# Side-chain swaps in an antibody Fv against a Paenibacillus HicB protein

The target was a HicB family protein from an unclassified Paenibacillus, possibly just one domain of it. The site covered an acid-rich helical stretch and the neighboring strands.

Target sequence: MTAQNNINELQFQVMIEGDAAENDFIAYIPALRLGARGETLAEVRENAKDLLLMELEARIRDGRGIPADNNAKMEMIQISLPVTK

Starting Fv: VH: EVQLQESGPSLVKPSQTLSLTCSVTGDSTSFGFWSWIRKFPGNKLEYMGYILLDGKARYHPSLKSRISITRDTSKNQHYLQLSSVTTEDTATYYCANGFLAYWGEGTLVTVSA VL: DIVLTQSPATLSVTPGDSVSLSCRASQSVFKQLHWYQQKSHESPRLLIKYISELESGIPSRFSGSGSGTDFTLSINSVETEDFGMYFCQQSLVPPSTFGGGTKLEIK

In silico complex, binder last:
């Protein structure tokens, strides 16, 4: 990784789900296919950011490119469920 | 190739502050983030914390009240300070990069009166 | 904290045997499970990251598998330089934790 004076701002989609009553949040980062966990919303955001920084630096060190964040979608899919007995 | 080396005292008295230095040499494109890990007698490993490029440090919750990890980018060094040590802090201390791909040689620190 | 339980604690084998080392997590660690080797008088060495990604320079006789809570490190045809301690580590849930280790020793 080459240190540069003009650091680029990068954005990645992060899906966060959680239950504040259970002190349990999880963040999933589609571009990396990795996750982070934390006890609060603030903590899981920080852990996700740390994970992104660590993984991107590792990829750059290994000569791999920065992953594209353009294939993630959130969709509603309709299904029909027969009434069960 | 990145190389890491711990340095500091091998003997510390209870209630004192343990201070260690990690010196990083080699390929500057591998500079990123640094971790401290310790291995207790009995082969138990504990991840103590890490510091990122932006200077933010994150710590194991059980150590948070008495641990500090800092860095000096001009010297390619990062530092561990652990205050109020007890004999239970006797361990081999390692520095490593944040993904733990490169480890220092380790330094045994004994806490004893 | 996520507890990682490694079994067996000690595994005695003859060079040439194939072995499997187990790591079980107290809750799901997703894909964030890594394996390290530590030989006597050496520092730990990263073998495998993210369950199955072999680290550069690690012999292909090492492999990893598993998902969720159950993970396995396999060594196909153990060589004499493979004896030592093996640790798993999870990096999903802070604090990051290590397993208690499996000692691979010569029979």

Numbering runs sequentially along each chain, with binder residues marked VH or VL. All structures and binding effects here were computed, and none was tested in the lab.

In the starting model, VH faced the helical stretch around target Asp50 and Met54, while VL covered target strand residues Leu34 to Arg37. Each mutant was built on the best design so far, the baseline, and compared with it.

## 1. VH Asn97

With VH Asn97 to Trp, the binder was predicted to grip the target about the same. Asn had no steady contact in CDR-H3. Trp hydrogen-bonded to target Glu57 and lay against target Arg61, which also gained a backbone hydrogen bond from VH Gly98. The extra contacts brought no clear benefit, and the baseline stood.

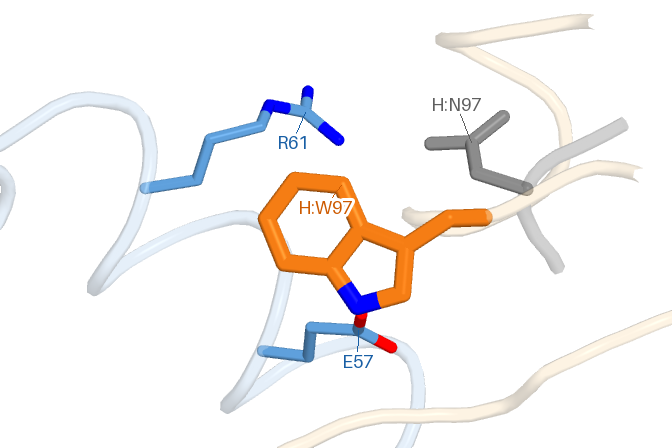
VH Asn97 to Trp near target Glu57 and Arg61, with the old side chain gray, the new one orange and target residues blue. These views use one predicted model apiece and draw its polar contacts as dashes; only those that persist from model to model count as bonds in the text.

## 2. VH Tyr102 and VL Leu92

Owing to VH Tyr102 to Ala and VL Leu92 to Asp, the complex was predicted to weaken. VH Tyr102 had rested on target Arg61. VL Leu92 had covered target Gly35, Ala36 and Arg37, with a backbone hydrogen bond to the last. The mutant could not be placed reliably and was dropped. Either swap could have cost nonpolar contact.

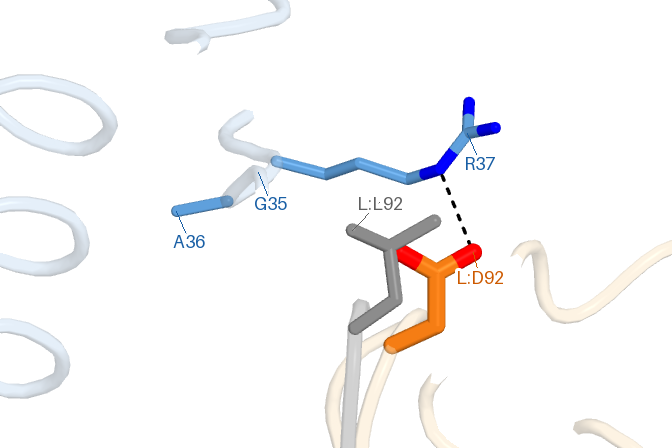
VL Leu92 to Asp beside target Gly35, Ala36 and Arg37.

## 3. VH Phe99

With VH Phe99 to Leu, the modeled complex seemed more tightly bound. Phe had only grazed target Glu55, whereas Leu settled against target Met54. The smaller, branched side chain probably fitted that methionine better than a flat ring could. This mutant became the baseline.

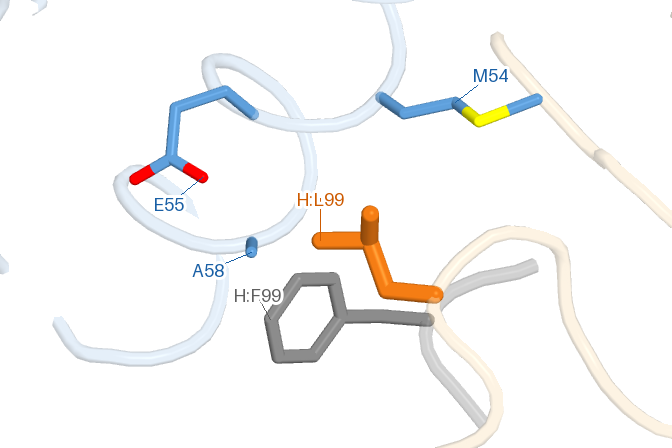
VH Phe99 to Leu with target Met54, Glu55 and Ala58.

## 4. VL Gln32 and VL Leu92

With VL Gln32 to Asn and VL Leu92 to Phe, the binder was expected to bind less tightly. VL Gln32 had touched target Leu34 and hydrogen-bonded to the backbone of target Gly35, on the strand VL Leu92 also covered. Asn is one carbon shorter and may have fallen short of that bond. With no trustworthy pose, the two effects could not be separated, and neither swap was kept.

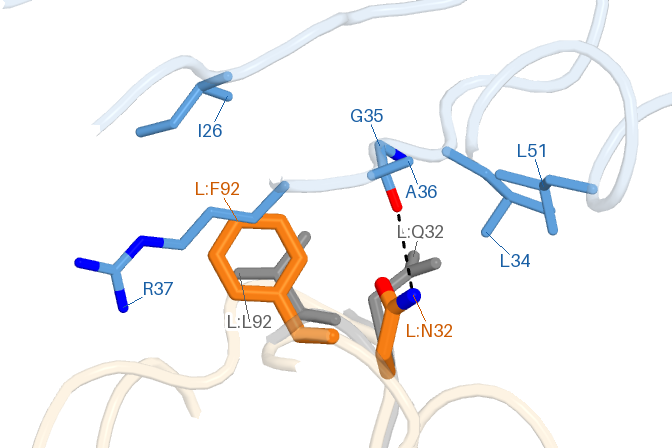
VL Gln32 to Asn and VL Leu92 to Phe around target Leu34 to Arg37.

## 5. VH Phe31 and VL Leu92

With VH Phe31 to Arg and VL Leu92 to Arg, the predicted grip was far worse. VH Phe31 had leaned on target Glu57, and VL Leu92 on the strand. The new pose was uncertain, but a positive charge at VL 92 would plausibly clash with target Arg37. The baseline was unchanged.

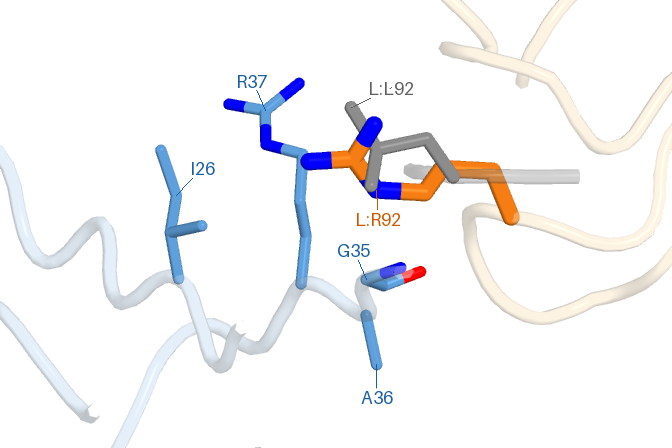
VL Leu92 to Arg near target Ile26, Gly35, Ala36 and Arg37.

## 6. VH Asp27 and VH Gly32

After VH Asp27 to Asn and VH Gly32 to Ala, the modeled complex held together much as before. Neutralizing VH Asp27 removed both a salt bridge to target Arg61 and a like-charge approach to target Glu57. VH Ala32 made a backbone hydrogen bond to that glutamate, which Gly had only brushed, and VL gained some strand contact. Gains and losses may have canceled, and the baseline stayed.

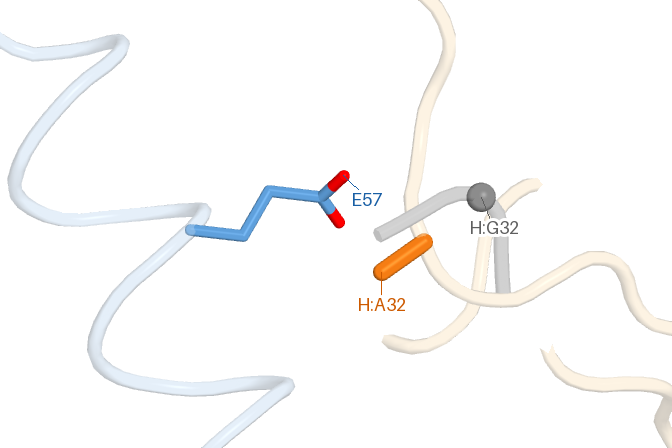
VH Gly32 to Ala next to target Glu57.

## 7. VH Phe33 and VL Tyr50

With VH Phe33 to Glu and VL Tyr50 to Phe, the complex seemed far more loosely bound in the prediction. VH Phe33 had covered target Leu53 and Met54, while VL Tyr50 touched target Leu34 and hydrogen-bonded to target Glu55. No dependable pose emerged. An acid on a hydrophobic patch and a missing hydroxyl were both plausible causes, and the pair was discarded.

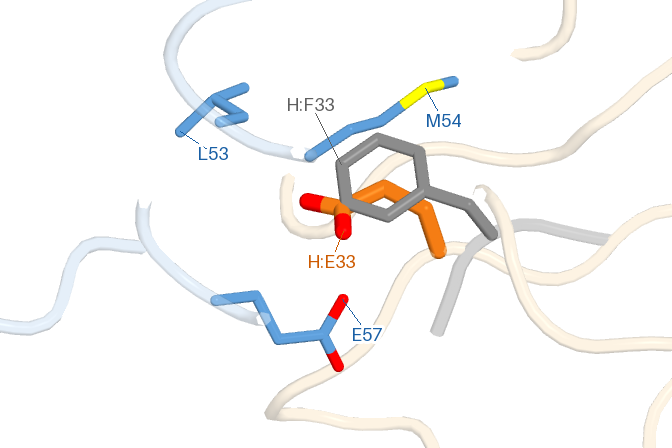
VH Phe33 to Glu with target Leu53, Met54 and Glu57.

## 8. VH Thr29 and VH Leu99

With VH Thr29 to Ile and VH Leu99 to Phe, binding was expected to be much weaker. Ile lacks the hydroxyl of VH Thr29, which had hydrogen-bonded to target Arg61, and Phe undid the swap that had improved contact with target Met54. The starting Fv had also carried Phe, so the failure to find a clear pose here suggested that the Thr swap contributed. Neither was kept.

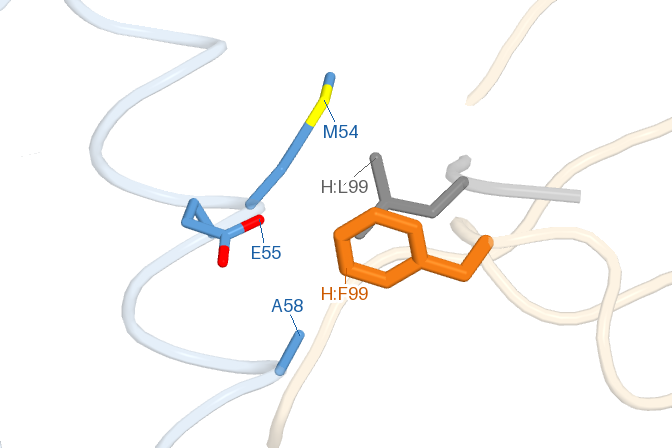
VH Leu99 to Phe near target Met54, Glu55 and Ala58.

## 9. VH Arg58

With VH Arg58 to Lys, the computed grip was about the same. Arg had formed salt bridges with target Glu46 and Asp50. Lys kept the latter and hydrogen-bonded to target Asn47, while VH Lys56 picked up Glu46. The positive charges apparently just redistributed over the same acids, and the baseline remained.

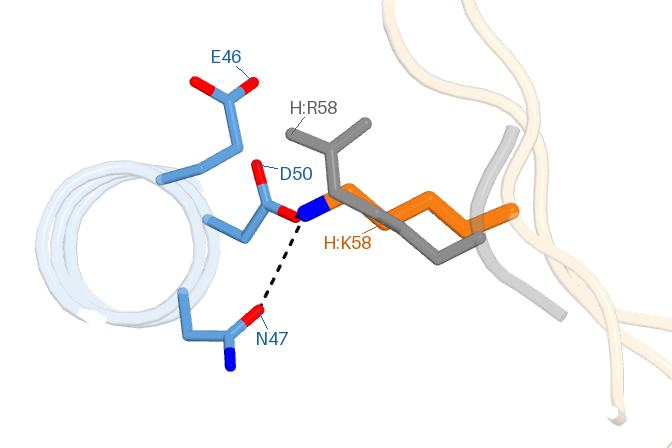
VH Arg58 to Lys among target Glu46, Asn47 and Asp50.

## 10. VH Thr29 and VL Tyr50

Owing to VH Thr29 to Tyr and VL Tyr50 to Met, the complex was predicted to weaken sharply. The original residues had hydrogen-bonded to target Arg61 and Glu55, respectively. Met cannot replace that hydroxyl, and Tyr holds its own much farther out than Thr. The binding mode was unresolved, so blame could not be assigned, and the mutant was set aside.

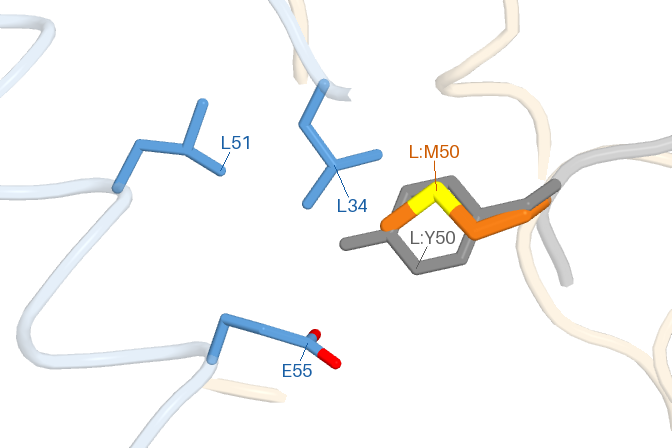
VL Tyr50 to Met with target Leu34, Leu51 and Glu55.

## 11. VH Gly32

With VH Gly32 to Val, the modeled complex seemed just as tightly bound. Where Gly had skimmed target Glu57, Val contacted it and target Leu53, and made a backbone hydrogen bond to the glutamate. However, the salt bridges from VH Asp27 to target Arg61 and from VH Arg58 to target Glu46 disappeared. That may have offset the gain, and Gly stayed.

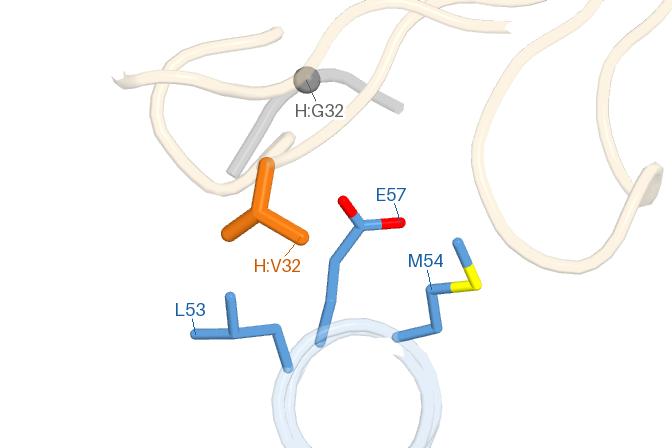
VH Gly32 to Val beside target Leu53, Met54 and Glu57.

## 12. VL Leu92

With VL Leu92 to Gln, the binder was expected to bind less tightly. Leu had lain along target Gly35 to Arg37, and the mutant gave no convincing pose. This swap came alone, so it offered the cleanest evidence that the strand preferred a nonpolar partner. It was not carried forward.

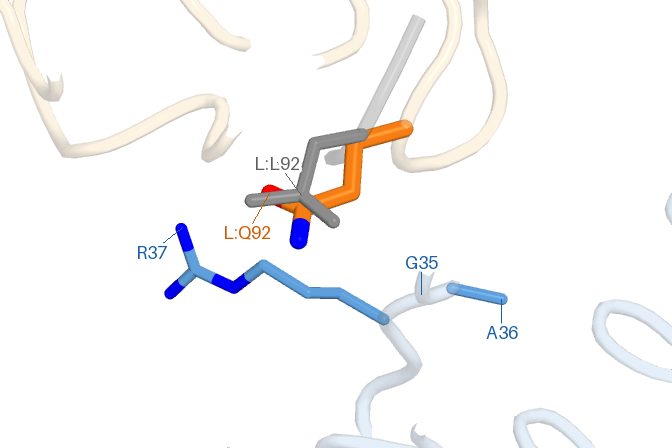
VL Leu92 to Gln by target Gly35, Ala36 and Arg37.

## 13. VH Leu52 and VL Leu92

With VH Leu52 to Arg and VL Leu92 to Phe, the binder was predicted to grip far better. VH Arg52 kept Leu's contact with target Asp50 and added a salt bridge to it. VL Phe92 covered target Gly35 to Arg37 without Leu's backbone hydrogen bond, its ring probably suiting the flat surface over glycine and alanine. VL Phe30 and Pro94 gained strand contacts, and VH Arg58 hydrogen-bonded to target Asn47.

Neither swap could take sole credit, but both entered the baseline. In hindsight, VL Gln32 to Asn looked the likelier problem in mutant 4.

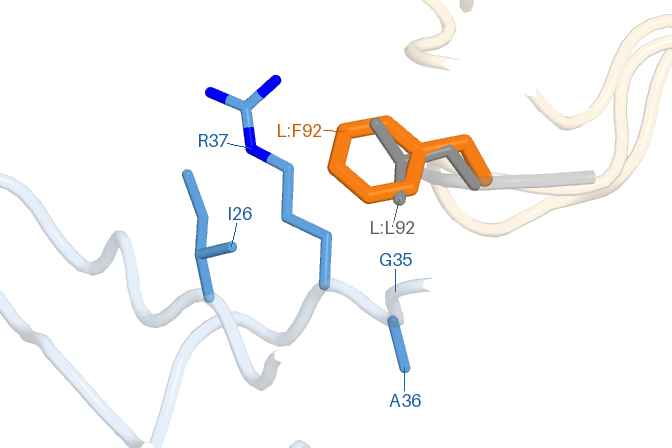
VL Leu92 to Phe with target Ile26, Gly35, Ala36 and Arg37.

## 14. VH Phe31

After VH Phe31 to Ser, the complex was predicted to hold as before. Phe had by then been resting on target Leu56, Glu57 and Ile60. Ser instead hydrogen-bonded to that glutamate through side chain and backbone, helped by the VH Gly32 backbone. Polar bonds seemingly made up for lost hydrophobic contact, and the baseline kept Phe.

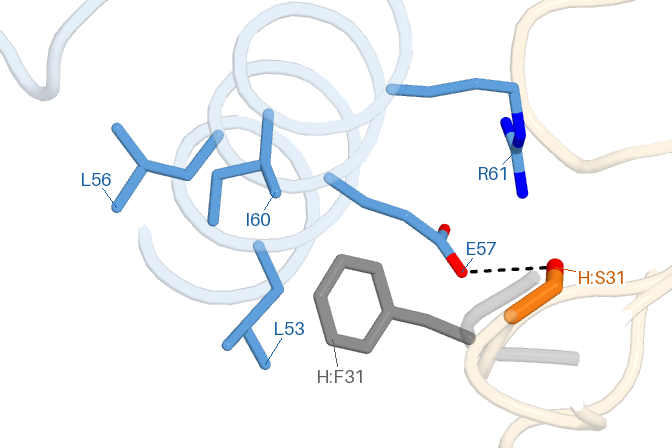
VH Phe31 to Ser near target Leu56, Glu57 and Ile60.

## 15. VH Phe31 and VH Arg58

With VH Phe31 to Pro and VH Arg58 to Ser, the complex seemed just as tightly bound in the model. Neither new residue engaged the target steadily, so the ring's contacts and the hydrogen bond to target Asn47 were lost, while VH Arg52 gained contact with target Glu46. Both old side chains appeared dispensable here, though the baseline did not change.

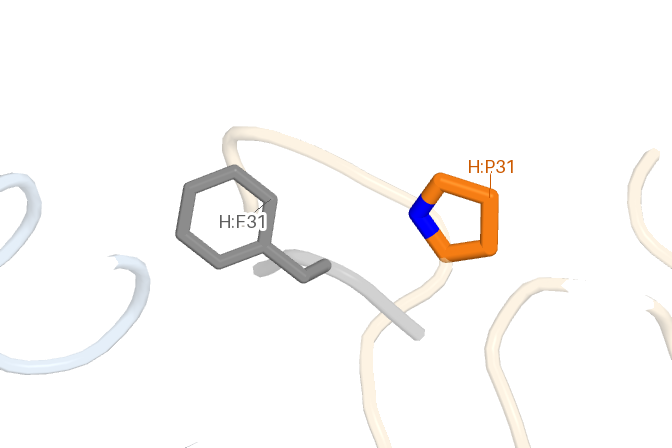
VH Phe31 to Pro, with the old binder overlaid on the new pose and no target residue close enough to draw.

## 16. VH Leu53 and VH Arg58

With VH Leu53 to Pro and VH Arg58 to Lys, the binder was expected to bind more tightly. VH Lys58 kept the hydrogen bond to target Asn47 and added a salt bridge to target Glu46, which VH Arg52 also reached. Neither Leu nor Pro at VH 53 had steady target contact, though Pro may have stiffened CDR-H2. Lys alone had been neutral on an earlier baseline, so the gain may have depended on its new neighbors. Both swaps were kept.

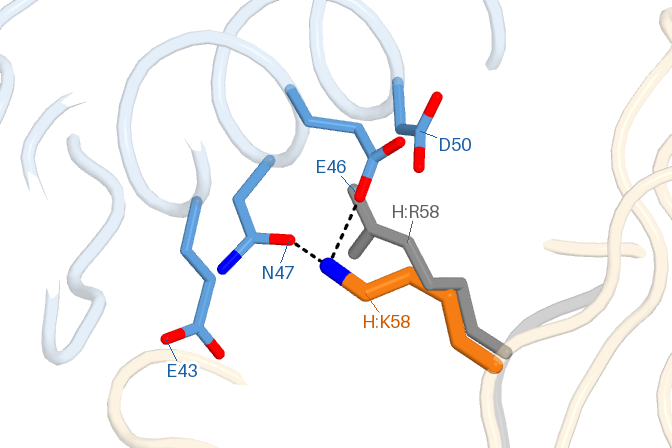
VH Arg58 to Lys with target Glu43, Glu46, Asn47 and Asp50.

## The resulting design

Mutant 16 was the best overall, with a confidently modeled interface and far better predicted binding than the start. It carried VH Leu52 to Arg, Leu53 to Pro, Arg58 to Lys and Phe99 to Leu, plus VL Leu92 to Phe.

Final Fv: VH: EVQLQESGPSLVKPSQTLSLTCSVTGDSTSFGFWSWIRKFPGNKLEYMGYIRPDGKAKYHPSLKSRISITRDTSKNQHYLQLSSVTTEDTATYYCANGLLAYWGEGTLVTVSA VL: DIVLTQSPATLSVTPGDSVSLSCRASQSVFKQLHWYQQKSHESPRLLIKYISELESGIPSRFSGSGSGTDFTLSINSVETEDFGMYFCQQSFVPPSTFGGGTKLEIK

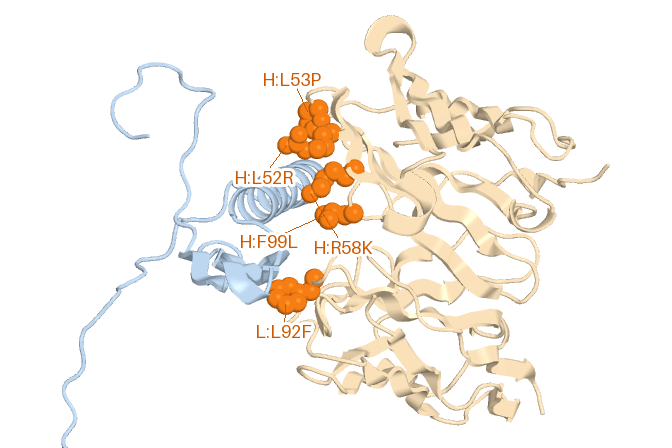
The whole final complex, target pale blue and binder pale orange, with side chains that differ from the start as orange spheres.

## What this target wants

On the helix, the predictions favored positive charge facing target Glu46 and Asp50, supplied by VH Arg52 and Lys58, and hydrophobic cover for target Met54 from VH Phe33, Tyr50 and Leu99. On the strand, they favored Leu or Phe at VL 92, supported by VL Phe30 and the reach of VL Gln32 to the target backbone.

The hydroxyls of VH Thr29 and VL Tyr50, bonded to target Arg61 and Glu55, looked worth keeping, although each was only changed in pairs. VH 31, 32 and 97 were tolerant, and extra contacts with target Glu57 brought no clear predicted gain. The swaps to avoid appeared to be polar or charged residues at VL 92 and, less certainly, an acid at VH 33 or a return to Phe at VH 99.